# Side-chain recognition between a nanobody and a DUF1801 domain-containing protein

The site on this target, a DUF1801 domain-containing protein from Gammaproteobacteria, posed a problem of mixed chemistry. Its largely helical surface placed nonpolar side chains beside charged and hydroxyl groups, so a binder had to cover the former while replacing any hydrogen bonds to water that it took from the latter. The binder was a nanobody (VHH) of 125 residues. All structures and binding effects described here were inferred by computation, and none was observed experimentally.

Target sequence: MSNNRINSLLEDIRHQSEERYALVQALREMIASAGDDVTEEVKYGGFLFSSQRDFAGVFSYTRHVSVELSEGARLDDPHNVLEGGGKHRRHIKLQSLADIEQKQVGEYVRAAYRHQS

Starting binder sequence: QVQLVESGGGLVQAGGSLRLSCAASGSNAFLRAAGWYRQAPGKQRELVAAINIFGMTKYADSVKGRFTISRGNAKNTVYLQMNSLSVEDTAVYYCAARTELNVRSLTNEGIYAYWGQGTQVTVSS

The two are predicted to dock like this:
């Protein structure tokens, strides 16, 4: 059931943009690798990742992809890449695969995973 | 097709160090994930360490703080630096890798499509 929704959303993204599809897939791979207990579901039009609680999401928009960090407000932002003004959530905007390294997305994903544990 | 070749194994005294190397060759040798597994006689093969192209790593509890996995700049090589070795580390060490995307955990043995022949590490007291 959840795999069908994941594949369906992925195909919708791919039809819109091969570049964003590649970026979404790389981010899904990165976030899923944060822990053995990470699960994924389609929710709110994106890919939500949880272990004990939701900690991250990947959302494809018209001109970019965002990594949402569910408790991003509690994370240090040494590279000044966190956006958002809400009480809990922050996000990182990505335009290309190169942004994953340039914005140190892995560092924030690992920190978010540790925070919800 | 990808071929994995391990090197750097051998005999070492307890407390010593070894560095294992795994080189991938073939038409599609860019490693998206790679790891080291080990198998001692009479035991099940176990994950030692794994790394992906994003620098995310996993270590077995028994090696944490002593072993370090890393990748080469060309992304077709993976290394295992093994420090403070003990006789309990004696095993055949296998390199495992995948070149295709997979969202399953780095600790899931099923994500690795390619395996090396293994290199013996023997720790003497």
């Amino acid at each position: 059931m959840s795999n069908n929704r994941i594949n369906s959303l992925l195909e919708d993204i791919r039809h819109q943009s091969e570049e964003r599809y590649a970026l979404v897939q790389a981010l899904r791979e990165m976030i899923a690798s944060a822990g053995d207990d990470v699960t994924e579901e389609v929710k709110y039009g994106g890919f939500l990742f949880s272990s004990q609680r939701d900690f991250a999401g990947v959302f494809s928009y018209t001109r970019h992809v965002s990594v949402e960090l569910s408790e991003g407000a509690r994370l240090d932002d040494p590279h000044n890449v966190l956006e958002g003004g809400g009480k809990h959530r922050r996000h990182i905007k990505l335009q290309s695969l190169a942004d994953i390294e340039q914005k140190q997305v892995g560092e924030y994903v690992r920190a978010a995973y540790r925070h919800q544990s | 097709q990808v071929q994995l070749v391990e090197s750097g194994g051998g005999l070492v005294q307890a407390g010593g160090s070894l560095r294992l190397s795994c080189a991938a060759s073939g038409s599609n040798a860019f490693l998206r994930a790679a790891g080291w597994y080990r198998q001692a006689p009479g035991k099940q093969r176990e994950l030692v360490a794994a790394i992906n192209i994003f620098g995310m790593t996993k270590y077995a509890d028994s090696v944490k703080g002593r072993f370090t996995i890393s990748r080469g700049n060309a992304k077709n090589t993976v290394y295992l630096q093994m420090n403070s070795l003990s006789v309990e580390d004696t095993a055949v060490y296998y390199c495992a890798a995948r070149t295709e995307l997979n969202v399953r955990s780095l600790t899931n043995e099923g994500i690795y499509a390619y395996w090396g022949q293994g290199t013996q590490v023997t720790v003497s007291s």

Residues were numbered sequentially along each chain, without an antibody numbering scheme. The site comprised a helical stretch of the target from Q25 to A34, the following loop with G35 and D36, strand residue E40, and helical residues I100, G106, V109 and R110. Each step made one edit to the parent sequence, meaning the best binder up to that point.

1. The M56S variant, edited in CDR2, was predicted to lose affinity for the target. Binder M56 had rested against target M30, S33, A34, V109 and R110, whereas the serine variant could not be placed reliably on the target. A short, polar side chain probably could not cover the patch reached by the long, flexible methionine. M56 was retained.

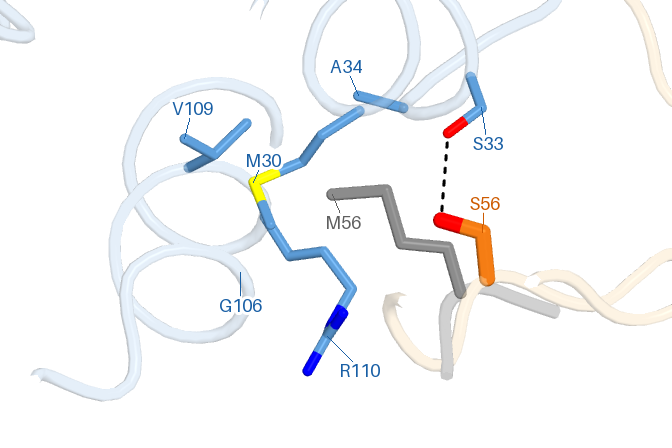
M56S, with the old side chain in gray, the new one in orange, and target M30, S33, A34, G106, V109 and R110 in blue. These views use one predicted model apiece and draw its polar contacts as dashes; the text counts only contacts that most of the models share.

2. The N102V variant, edited in CDR3, was expected to show much stronger binding than the parent sequence. Both residues formed a backbone hydrogen bond to target E29, and elsewhere binder M56 gained packing against target G106. These contacts did not readily explain so large a change, although removing asparagine may have favored a loop conformation suited to the site. N102V was carried forward into the parent sequence.

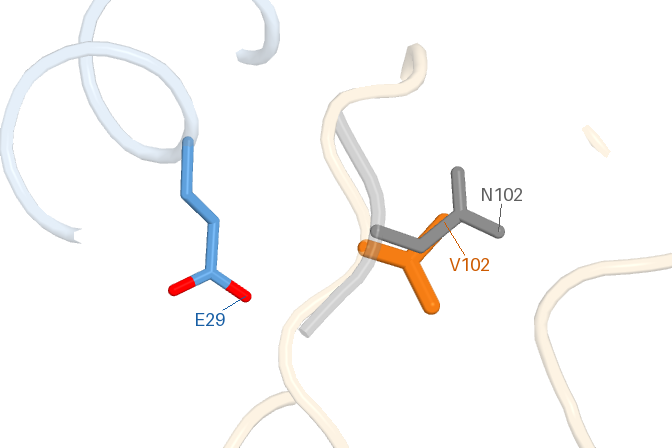
N102V beside target E29.

3. With R32E in CDR1, the binder was predicted to hold the target far less avidly. Binder R32 had formed a salt bridge with target E29, and no dependable arrangement of the complex emerged for the variant. Reversing the charge presumably replaced an attraction with repulsion between carboxylates. The edit was dropped.

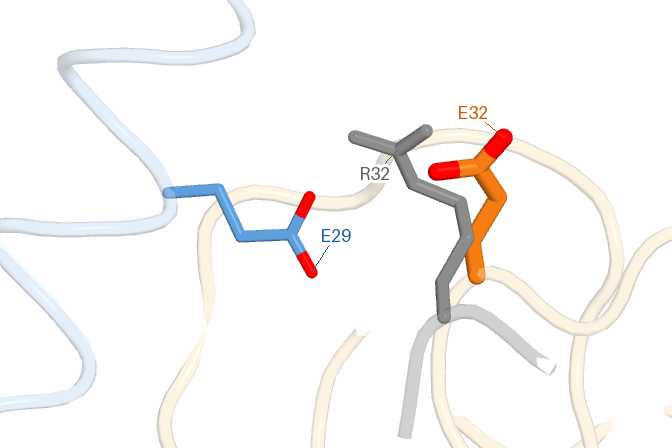
R32E, shown with target E29.

4. Computed binding strength for the R32Y variant seemed far lower than for the parent sequence. Tyrosine offered bulk and a hydrogen-bonding hydroxyl but could not reproduce the salt bridge to target E29, and the binder's placement was again uncertain. Since a neutral replacement also fared poorly, the positive charge itself appeared to matter. R32 stayed.

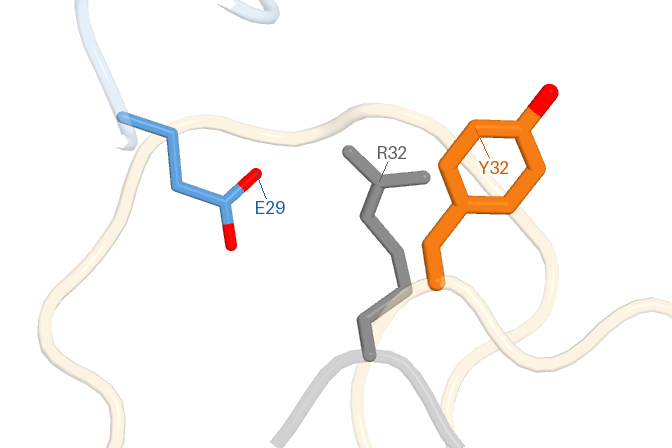
R32Y near target E29.

5. The V102A variant was predicted to keep roughly the affinity of the parent sequence. Alanine preserved the backbone hydrogen bond from CDR3 to target E29, an interaction that required no particular side chain. The gain in step 2 therefore seemed to owe more to the removal of asparagine than to the branched shape of valine. With no clear advantage to alanine, V102 remained.

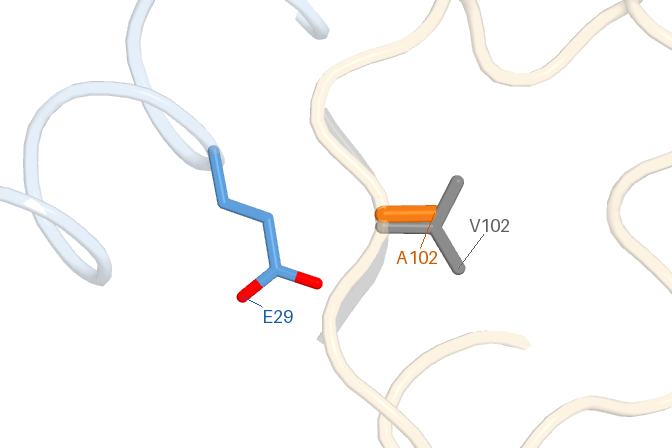
V102A alongside target E29.

6. The L106F variant, edited in CDR3, was expected to show much weaker binding than the parent sequence. Leucine had only grazed target S33, whereas phenylalanine packed against it, and binder S105 gained packing against target D36. However, binder M56 lost its contacts with target G106 and V109, and binder V102 lost its backbone hydrogen bond to target E29. The larger ring apparently gained local contact by disturbing the fit elsewhere, and L106 was kept.

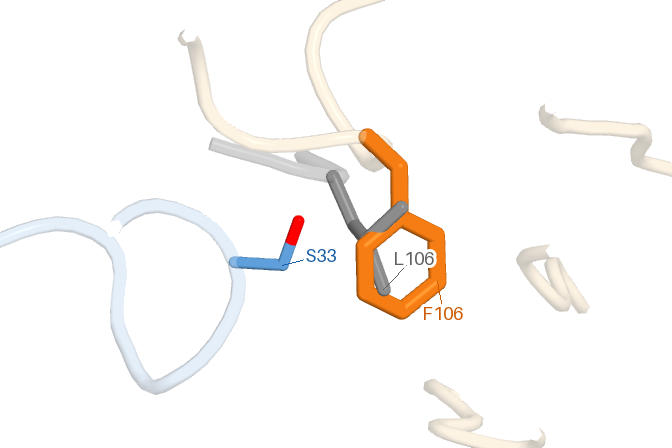
L106F with target S33.

7. With S105N in CDR3, the modelled binder appeared to engage the target far less avidly. The serine hydroxyl had formed a hydrogen bond with target D36, but the variant had no well-defined binding geometry. Although asparagine could also donate hydrogen bonds, its longer, planar amide may not have suited the spacing at this target loop. The parent sequence was unchanged.

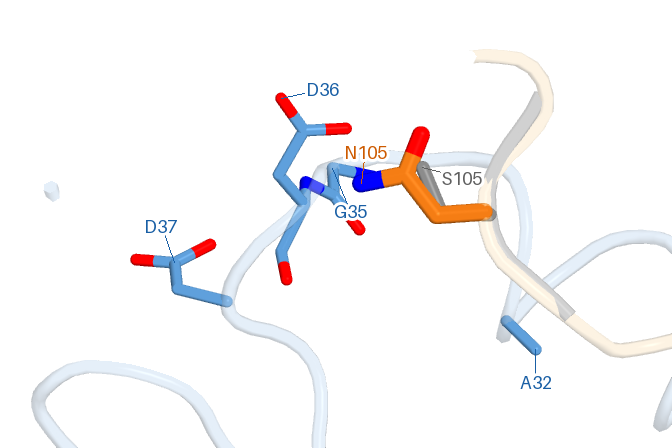
S105N superimposed on the parent's pose, with target A32, G35, D36 and D37.

8. Predicted binding strength for the R104I variant, also in CDR3, seemed far lower than for the parent sequence. Arginine had made only marginal contact with target A32 and S33, and isoleucine brushed A32 alone. Further away, binder M56 lost its packing against target G106, and binder V102 its backbone hydrogen bond to target E29. Branching close to the backbone may have distorted the loop and shifted the binder. The edit was not adopted.

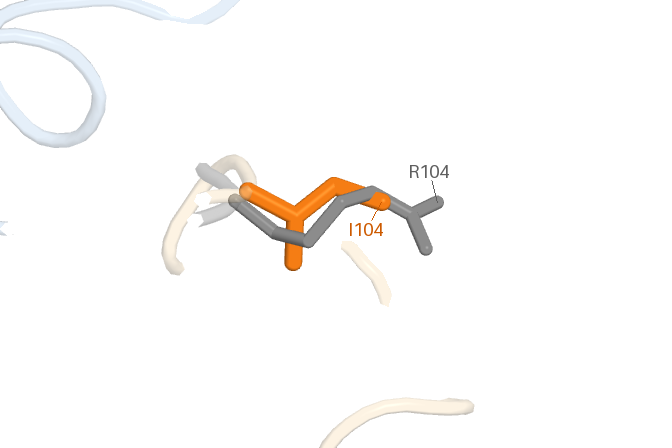
R104I, with no target residue near enough to be drawn.

9. The A29S variant, edited in CDR1, was predicted to retain about the same affinity as the parent sequence. Neither alanine nor serine at binder position 29 made persistent contact with the target. A small added hydroxyl outside the contact surface presumably had little to gain or disturb, and alanine was left in place.

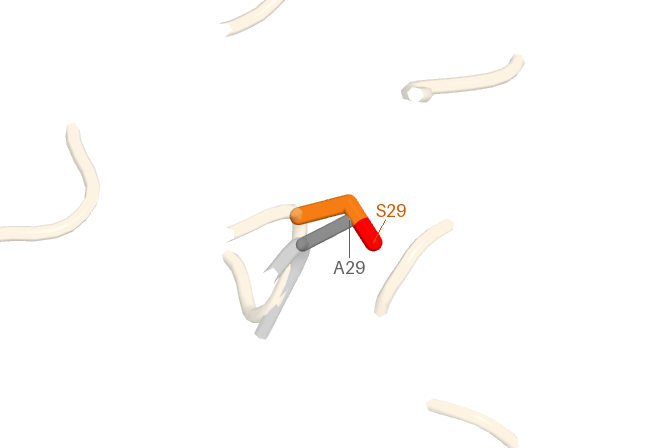
A29S in the binder, with no target residue within drawing distance.

10. The L106K variant was expected to show far weaker binding than the parent sequence. Leucine had touched target S33 only lightly, yet with lysine the complex could not be modelled with confidence. That slight contact did not account for the loss. Taken with L106F, the result suggested that this CDR3 position suited a nonpolar side chain of moderate size, perhaps to support the loop's shape. L106 again stayed.

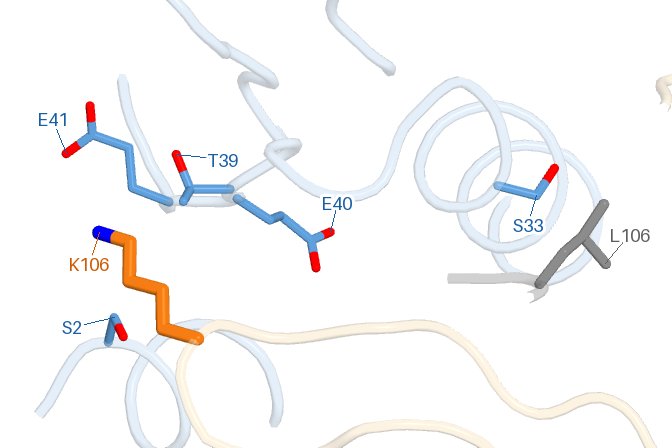
L106K overlaid on the parent's pose, with target S2, S33, T39, E40 and E41.

11. With V102I, the binder was predicted to bind the target much as before. The backbone hydrogen bond to target E29 gave way to a glancing contact, so that bond seemed dispensable, and its loss alone was unlikely to explain steps 6 and 8. Alanine, valine and isoleucine had performed alike, indicating tolerance for aliphatic side chains of different sizes. V102 was retained.

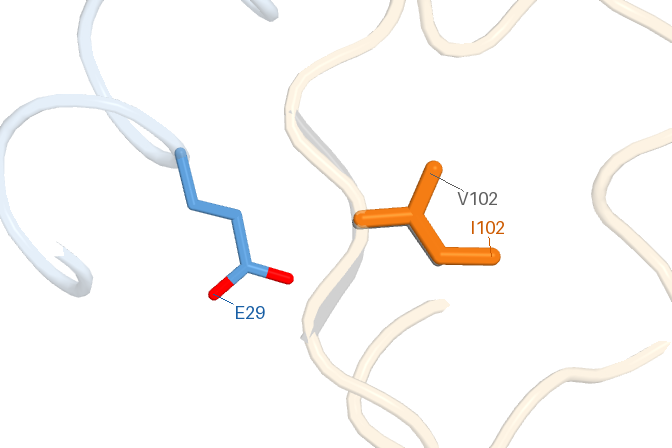
V102I next to target E29.

12. Modelled binding strength for the L101A variant, edited in CDR3, seemed far lower than for the parent sequence. Leucine had lain against target Q25 and E29, whereas alanine scarcely reached E29. A salt bridge from binder R98 to target E29 also disappeared. Leucine probably covered the methylene groups of these polar target residues and helped position the glutamate for ion pairing. The edit was discarded.

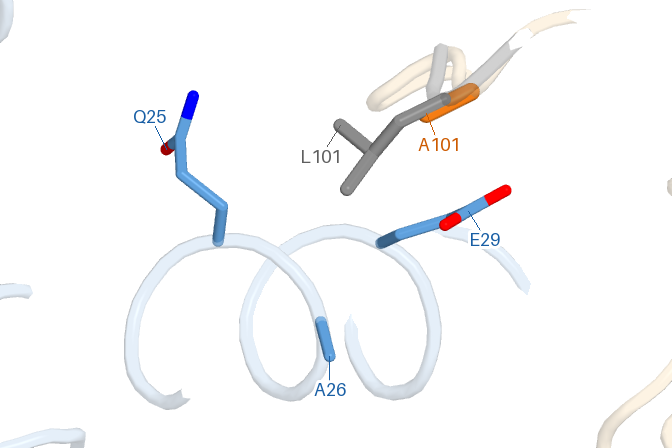
L101A with target Q25, A26 and E29.

13. The R104A variant was predicted to gain affinity for the target. Alanine, like arginine, merely skimmed target A32 and S33, so the contacts offered no explanation. A methyl group may have spared CDR3 the cost of accommodating a long, charged side chain without imposing the branching of isoleucine. R104A joined N102V in the parent sequence.

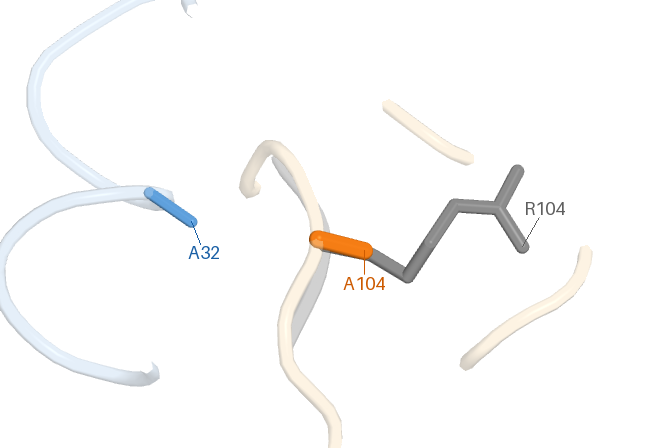
R104A beside target A32.

14. The F54V variant, edited in CDR2, was expected to show much weaker binding than the new parent sequence. The phenyl ring had nestled against target A26, E29, M30 and I100, and the valine variant found no convincing position on the target. Valine was nonpolar but probably too short to span this patch. F54 was kept.

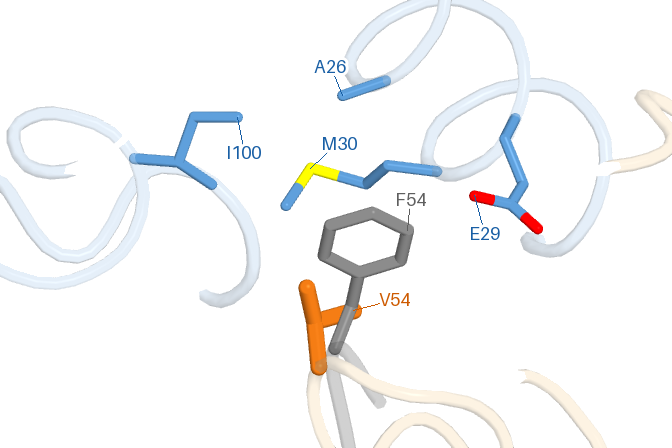
F54V placed on the parent's pose, with target A26, E29, M30 and I100.

15. With F54L, the binder was computed to hold the target far less avidly. In place of the ring's packing against target A26, E29, M30 and I100, no trustworthy interface emerged. Leucine was longer than valine and still did not suffice, which suggested that the patch called for the breadth and flatness of an aromatic ring. The parent sequence stood.

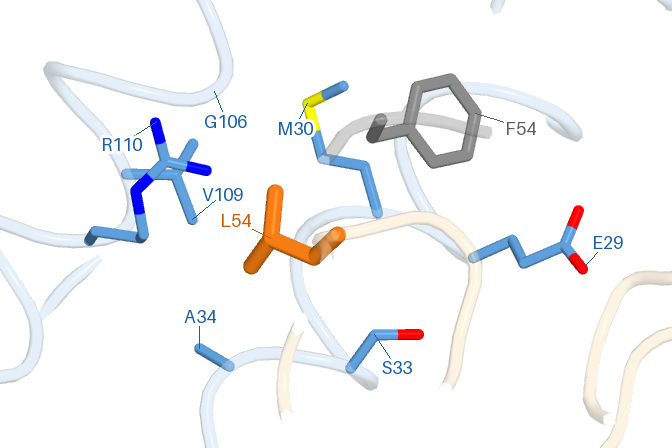
F54L, shown with target E29, M30, S33, A34, G106, V109 and R110.

The best design of the series carried N102V and R104A. It was predicted to bind far more strongly than the starting binder, and its interface was modelled with confidence.

Final binder sequence: QVQLVESGGGLVQAGGSLRLSCAASGSNAFLRAAGWYRQAPGKQRELVAAINIFGMTKYADSVKGRFTISRGNAKNTVYLQMNSLSVEDTAVYYCAARTELVVASLTNEGIYAYWGQGTQVTVSS

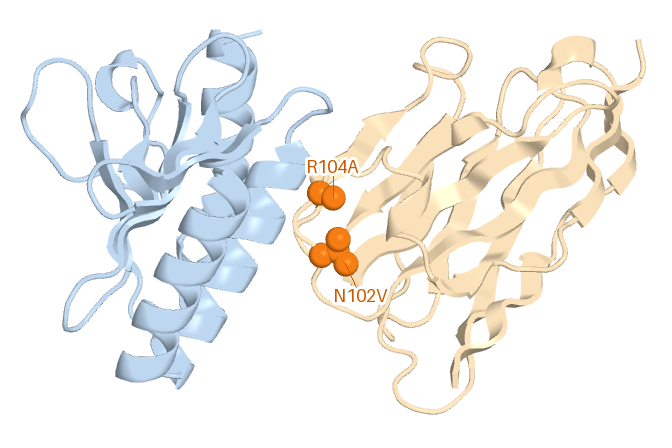
The whole final complex, with the target in pale blue, the binder in pale orange, and the side chains changed by N102V and R104A as orange spheres.

The predictions favored a binder that combined nonpolar cover of the target's helices with polar partners for its acidic residues. The cover came from aromatic F54 against target A26, E29, M30 and I100, long and flexible M56 against target S33, G106, V109 and R110, and aliphatic L101 against target Q25 and E29. Target E29 called for a positive charge at binder position 32, and target D36 for the small hydroxyl side chain of binder S105.

Other contacts in the final model were not tested by edits. Binder R98 and K58 formed salt bridges with target E29 and D36, respectively, and binder V103 lay against target R28 and E29. Hydrogen bonds linked binder N52 to target S33, the backbone of binder G55 to target R110, and binder T107 to target D36.

Where CDR3 side chains made little contact, the predictions still favored particular chemistry: an aliphatic residue over asparagine at 102, alanine over arginine and especially isoleucine at 104, and leucine over phenylalanine or lysine at 106. The changes to avoid at the main contacts were smaller side chains at binder positions 54, 56 and 101, loss of the positive charge at 32, and a bulkier amide at 105.